# A nanobody against a plasmid stabilization protein

The surface this nanobody covers on a plasmid stabilization protein from Planctomycetota is mostly helical, mixing acidic and polar side chains with hydrophobic ones.

Target sequence: MATVNRSARAQQDLEAILDYLDAQNPETVDRFALKFDQMCNLYAAHPHIGASAEAYATNLRHFTVWNYAIFYRPIPEGIEIIRIIHGARDLPNLFE

Starting nanobody: QVQLVESGGGLVQAGGSLTLSCVASGRTDSLKAMGWFRQAPGKEREFVAAIRLSVGWTNYADSVKGRFTISRDDAKNTVYLQMNSLKPEETAVYYCAASRRYTSMFDLERVDYWGQGTQVTVSS

Computed backbone of the complex, before any changes:
């Protein structure tokens, strides 16, 4: 089974998103989590199908879940999520 | 009010295994996350592992990745910490922790409820 790892920063990004969604409508947390897991597993199984994000960092790729851009790098056993960003704002600062 | 009760601590040889459990009671429907912290003598309490209750996502301190596993039994409001390949430096009081928010498991001051702690002693 392909691996989905998350960087420390991506973990913080994800937790903030969950708290935000929970504050708006708790039912959206479960829907987001289900879609997020489905997409992460898809890209972990096929690490190179995500759109290139190499404009921002070496070997960076991305896909979208709802209004969130999920930035990742392929790893031998799947993917590592690097950042999870609402929209594509302030991208030069994301990967410093 | 939520109460957390730990069990499963004890003395174990280095390289051995131990499973901790934490039972939550009271108004548990408000909880978003549960987890474990530990405090060795003379050190600050530190994060070990957490699980997000509705989504089942887990995270671990780097020092325990691959050796410790956190899991839950929703039917019994119980969270477990399976600790394998234990090292003497992991001797500590292990505390169950719970939060009404998803982000508070990395920050001691944002934990809403603490258990009383259970002693784990790893002999060399």
């Amino acid at each position: 089974m392909a691996t989905v790892n998350r960087s420390a920063r991506a973990q913080q990004d994800l937790e903030a998103i969950l708290d935000y969604l929970d504050a708006q409508n708790p039912e959206t947390v479960d829907r987001f989590a289900l879609k997020f897991d489905q997409m992460c597993n898809l890209y972990a199984a096929h690490p190179h199908i995500g759109a290139s994000a190499e404009a921002y960092a070496t070997n960076l790729r991305h896909f979208t879940v709802w209004n969130y851009a999920i930035f990742y790098r392929p790893i031998p056993e799947g993917i590592e999520i690097i950042r999870i960003i609402h929209g594509a704002r302030d991208l030069p600062n994301l990967f410093e | 009010q939520v109460q957390l009760v730990e069990s499963g601590g004890g003395l174990v040889q280095a390289g051995g295994s131990l499973t901790l459990s934490c039972v939550a009671s009271g108004r548990t429907d408000s909880l978003k996350a549960m987890g474990w912290f530990r405090q060795a003598p003379g050190k600050e309490r530190e994060f070990v592992a957490a699980i997000r209750l509705s989504v089942g996502w887990t995270n671990y301190a780097d020092s325990v990745k691959g050796r410790f596993t956190i899991s839950r039994d929703d039917a019994k409001n119980t969270v477990y910490l399976q600790m394998n390949s234990l090292k003497p430096e992991e001797t500590a009081v292990y505390y169950c922790a719970a939060s009404r928010r998803y982000t508070s498991m990395f920050d001691l001051e944002r934990v809403d409820y603490w258990g009383q702690g259970t002693q784990v002693t790893v002999s060399s």

Every structure and binding effect here comes from evaluating modelled interfaces, not from experiment. Residues are numbered sequentially along each chain, without an antibody numbering scheme. All edits are to the binder, and each candidate builds on the running best.

## CDR2 and CDR3 along the helices

The first candidate is N59T+S104L, in CDR2 and CDR3. The starting design has no reliable pose, so the old residues have no known partners. The predicted affinity exceeds that of the start, and both edits carry forward. Thr59 lightly touches the target's Gln11 and Glu15, while Leu104 makes no lasting contact. Neither edit can be credited alone.

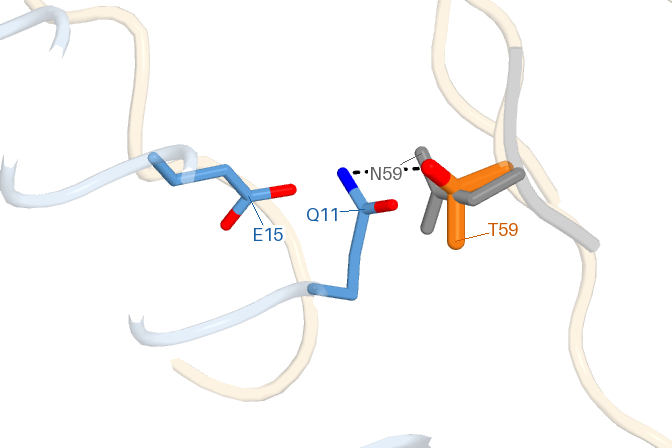
N59T beside the target's Gln11 and Glu15, with the old side chain gray, the new one orange and target residues blue. These views use one predicted model apiece and draw its polar contacts as dashes; a bond that most other predictions lack is treated as absent in the text.

R52E+Y102G replaces Arg52 in CDR2, which forms a salt bridge with the target's Glu15, and Tyr102 in CDR3, which rests on its Val29. The binder is predicted to show a large loss in affinity. It no longer settles into a pose. Acid facing acid and the loss of an aromatic ring could both contribute.

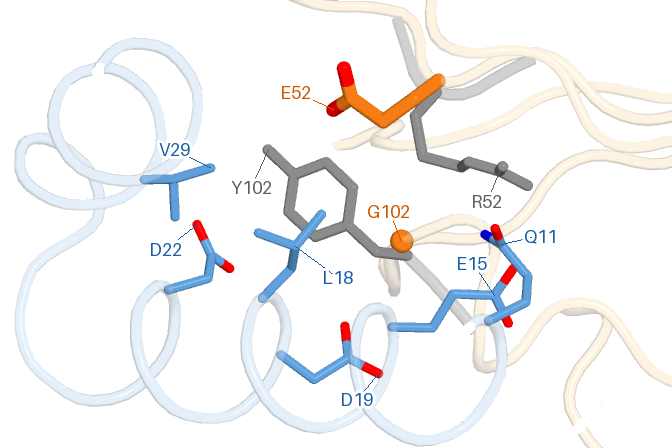
R52E+Y102G laid onto the earlier pose, near the target's Glu15, Asp19 and Val29.

T59D changes the threonine that grazes the target's Gln11 and Glu15. My read of the prediction is a loss in affinity. The pose becomes uncertain, plausibly because the new carboxylate repels Glu15.

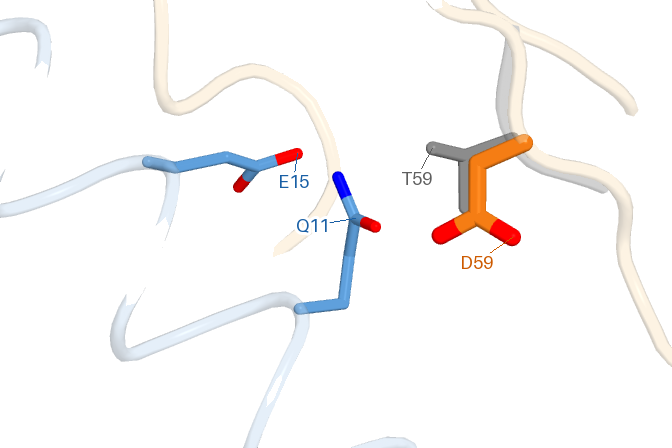
T59D beside the target's Gln11 and Glu15.

V55F+T59H changes that threonine again, along with CDR2's Val55, which lies against the target's Ala33. So edited, the binder is expected to bind much less strongly. No dependable pose emerges. Both replacements are bulkier, so crowding is possible at either position.

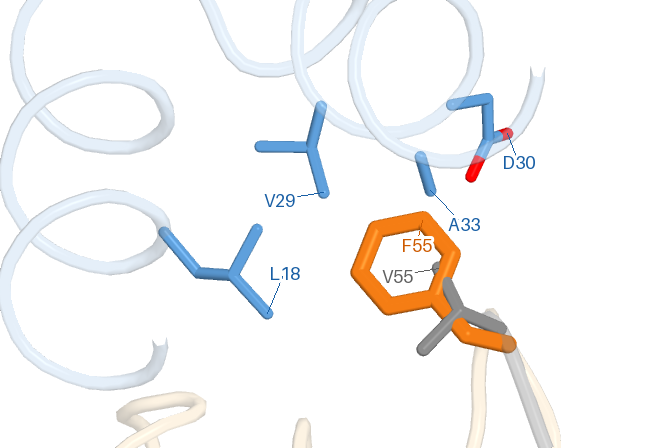
V55F laid onto the earlier pose, near the target's Leu18, Val29, Asp30 and Ala33.

In W57Y+M105K, CDR3's Met105 only brushes the target's Glu15. CDR2's Trp57, by contrast, nestles against the target's Leu14, Leu18, Ala33, Phe36 and Asp37, and hydrogen-bonds to Asp37. With these edits, the modelled binder holds the target far less firmly. Its placement is unresolved. Tyrosine probably cannot reproduce the indole's broad surface and bond geometry, though the lysine may share responsibility.

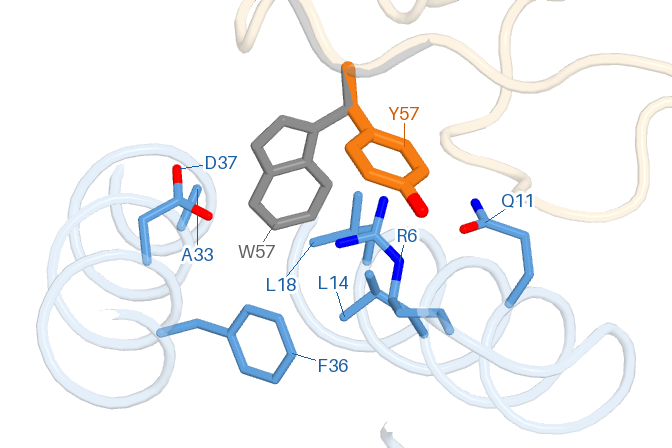
W57Y laid onto the earlier pose, among the target's Leu14, Leu18, Ala33, Phe36 and Asp37.

S54G+R101F alters a CDR2 serine and a CDR3 arginine, neither in steady contact with the target. The variant is expected to fall short of the running best. It has no convincing pose, and the contacts do not explain why. A looser loop, or less positive charge near an acidic surface, might matter.

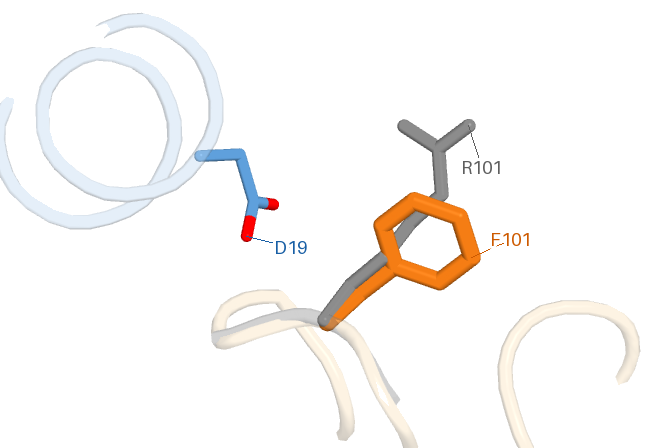
R101F near the target's Asp19.

## Around the target's Glu15 and Asp19

R52Y removes the binder's salt bridge to the target's Glu15. The computed affinity exceeds that of the running best, and the edit joins N59T+S104L. Tyr52 lies against Glu15 and hydrogen-bonds to both it and Gln11. The binder's Tyr102 also gains packing on the target's Asp19, and its Phe106 on Gln11. A ring with a polar tip seems to suit this spot better than a flexible positive side chain.

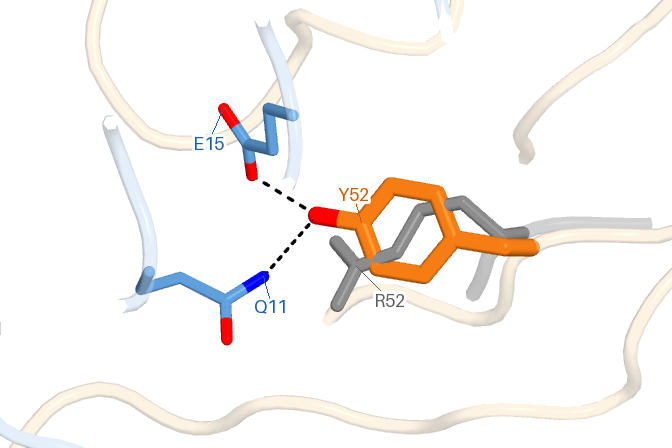
R52Y beside the target's Gln11 and Glu15.

Y102N replaces a tyrosine that now covers the target's Leu18, Asp19, Asp22 and Val29, with a backbone hydrogen bond to Asp19. The binder is predicted to lose affinity relative to the running best. Asn102 still touches Val29 and hydrogen-bonds to Asp22, but the pose shifts. The binder's Lys32 switches its salt bridge from the target's Asp22 to Asp30, and Tyr52 trades its bonds to Gln11 and Glu15 for one to Asp30. The broad ring probably helps keep the loops in register.

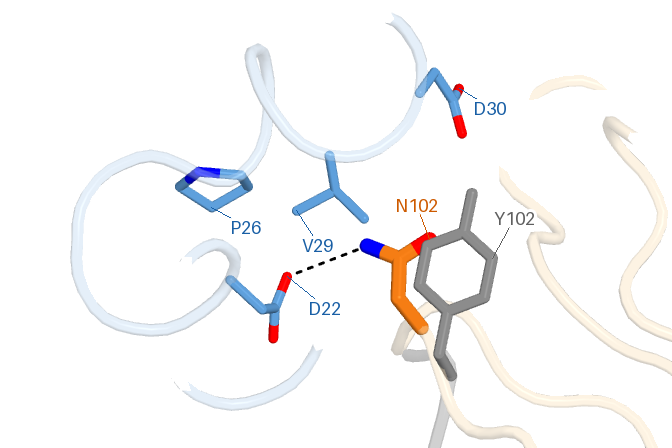
Y102N near the target's Asp22, Val29 and Asp30, with the old binder laid onto the new pose.

S54A+T58W edits CDR2, where Ser54 skims the target's Val29 and Asp30 and Thr58 makes a backbone hydrogen bond to its Arg6. The modelling points to a loss in affinity. Ala54 barely reaches Asp30, and Trp58 only grazes Arg6. The missing backbone bond is a plausible cause, but the edits are not separated.

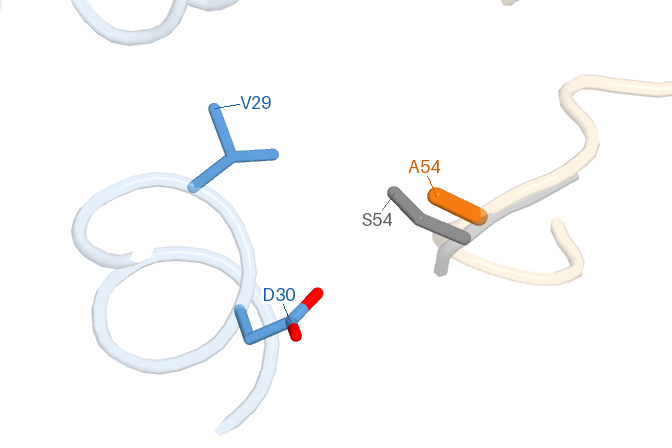
S54A near the target's Val29 and Asp30.

F106W enlarges a CDR3 ring that sits on the target's Gln11, Gln12 and Glu15. The edited binder is expected to bind about as strongly, and the running best stands. Trp106 merely brushes Glu15, while the binder's Arg101 gains a salt bridge to the target's Asp19. Either these changes offset each other or the packing at position 106 contributes little.

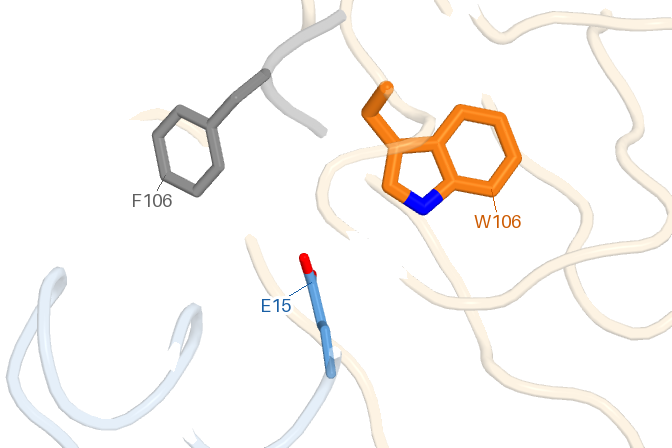
F106W near the target's Glu15, with the old binder laid onto the new pose.

Y52D replaces the tyrosine bonded to the target's Gln11 and Glu15. The modelled binder holds the target far less firmly. No clear pose remains. Aspartate gives up the ring and hydroxyl and brings negative charge toward Glu15, a likely conflict shared by the earlier glutamate.

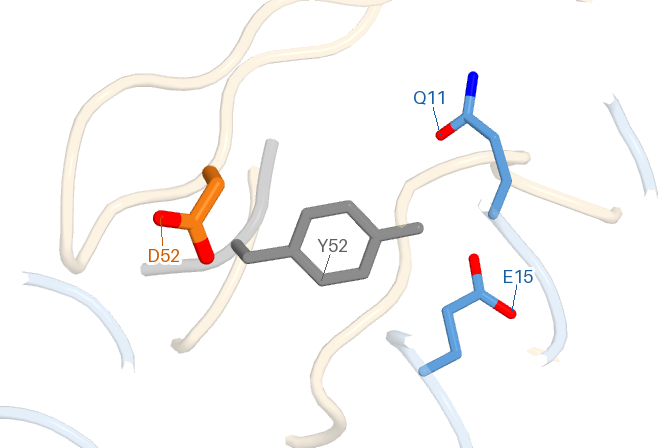
Y52D beside the target's Gln11 and Glu15.

## CDR3 and neighbouring CDR1

Y102K+F106P removes the CDR3 rings that cover the target's Leu18, Asp19, Asp22 and Val29 and its Gln11, Gln12 and Glu15, respectively. The variant is expected to fall far short of the running best. It cannot be placed with confidence. Lysine complements the nearby acids but lacks a flat packing face, and proline may distort the loop.

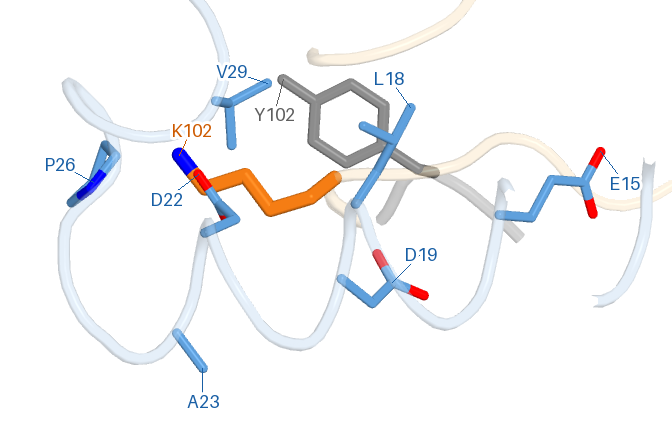
Y102K laid onto the earlier pose, near the target's Leu18, Asp19, Asp22 and Val29.

Y102P+L104W changes the same tyrosine together with Leu104, which just reaches the target's Glu15. The predicted affinity roughly equals that of the running best, which stays in place. Pro102 keeps contact with the target's Asp22 and Val29, while Trp104 spreads over its Gln11, Leu14, Glu15 and Leu18. The pose shifts, taking the binder's Lys32 to Asp30 and breaking Tyr52's bonds to Gln11 and Glu15. The tryptophan may make up for the lost tyrosine.

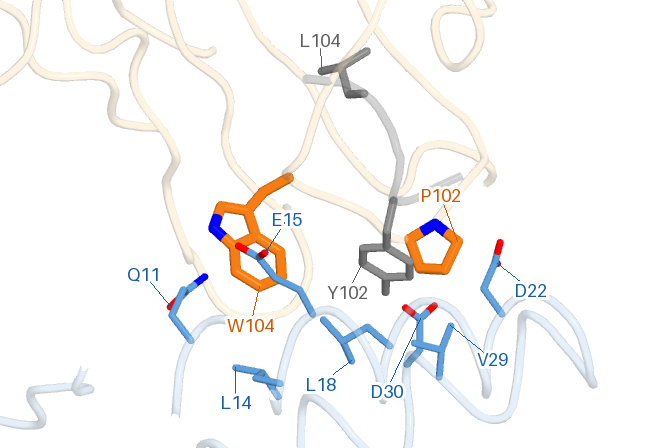
Y102P+L104W near the target's Leu14, Glu15, Leu18 and Val29, with the old binder laid onto the new pose.

K32N+T103K alters CDR1's Lys32, salt-bridged to the target's Asp22, and CDR3's Thr103, which hydrogen-bonds to its Asp19 through backbone and side chain. The binder is predicted to show a steep loss in affinity. Its pose is no longer defined. A new lysine near Asp19 apparently cannot replace these specific polar pairings, though either edit could dominate.

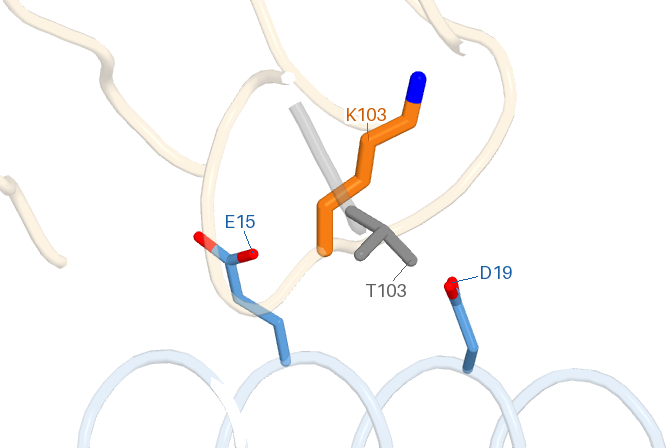
T103K laid onto the earlier pose, near the target's Glu15 and Asp19.

S99R changes a CDR3 serine with no persistent target contact. The computed result is a loss in affinity. Arg99 finds no partner either, yet the pose moves: the binder's Lys32 again leaves Asp22 for Asp30, and Tyr52 loses its bonds to Gln11 and Glu15. The effect looks indirect, perhaps through the shape of CDR3.

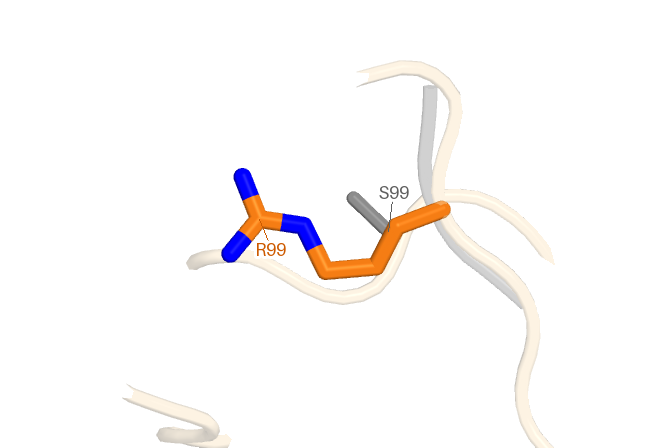
S99R, with the old binder laid onto the new pose and no target residue close enough to draw.

M105Y+F106E replaces Met105, in slight contact with the target's Gln11 and Glu15, and Phe106, which rests on Gln11, Gln12 and Glu15. So edited, the binder is expected to bind much more strongly, and both edits are kept. Tyr105 packs against the target's Ala8 and Gln11, while Glu106 has no stable contact. The backbones of Tyr105 and Leu104 now hydrogen-bond to Glu15, although Thr103 loses its backbone bond to Asp19. The loop seems to seat better with its ring one position earlier, but neither edit is tested alone.

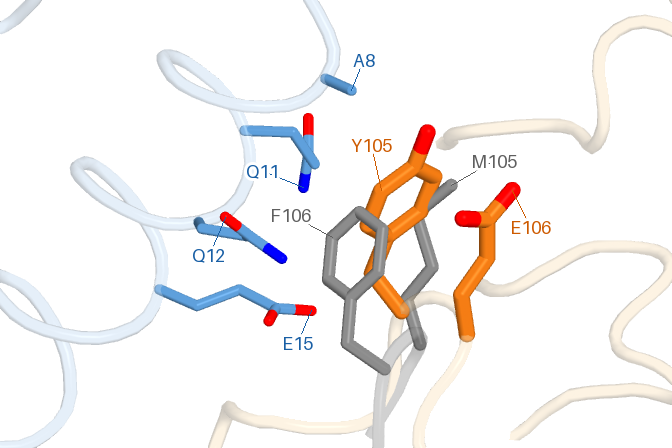
M105Y+F106E beside the target's Ala8, Gln11, Gln12 and Glu15.

## The whole interface

The best design overall carries R52Y+N59T+S104L+M105Y+F106E. Its predicted affinity is far above that of the start, and its interface is modelled with confidence.

Final nanobody: QVQLVESGGGLVQAGGSLTLSCVASGRTDSLKAMGWFRQAPGKEREFVAAIYLSVGWTTYADSVKGRFTISRDDAKNTVYLQMNSLKPEETAVYYCAASRRYTLYEDLERVDYWGQGTQVTVSS

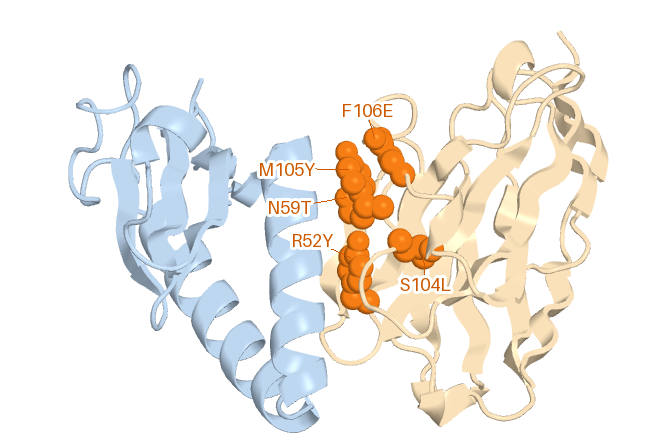
The final complex, with the target pale blue, the binder pale orange and side chains that differ from the start as orange spheres.

The predictions favor aromatic packing bordered by well-placed polar contacts. The binder's Trp57 fills the target's patch around Leu14, Leu18, Ala33 and Phe36 and bonds to Asp37, with a compact Val55 alongside. Tyr52 engages the target's Gln11 and Glu15, Tyr102 spans Leu18, Asp19, Asp22 and Val29, and Tyr105 covers Ala8 and Gln11. Position 106 need not be aromatic once Tyr105 is present.

Among polar contacts, the predictions favor keeping the binder's Lys32 paired with the target's Asp22, Thr103 with Asp19, the Thr58 backbone with Arg6, and the backbone of residues 104 and 105 with Glu15. A small, neutral threonine suits position 59. They disfavor acids at binder positions 52 and 59, giving up the ring at 102 without compensating packing, and adding positive charge merely because the target is acidic.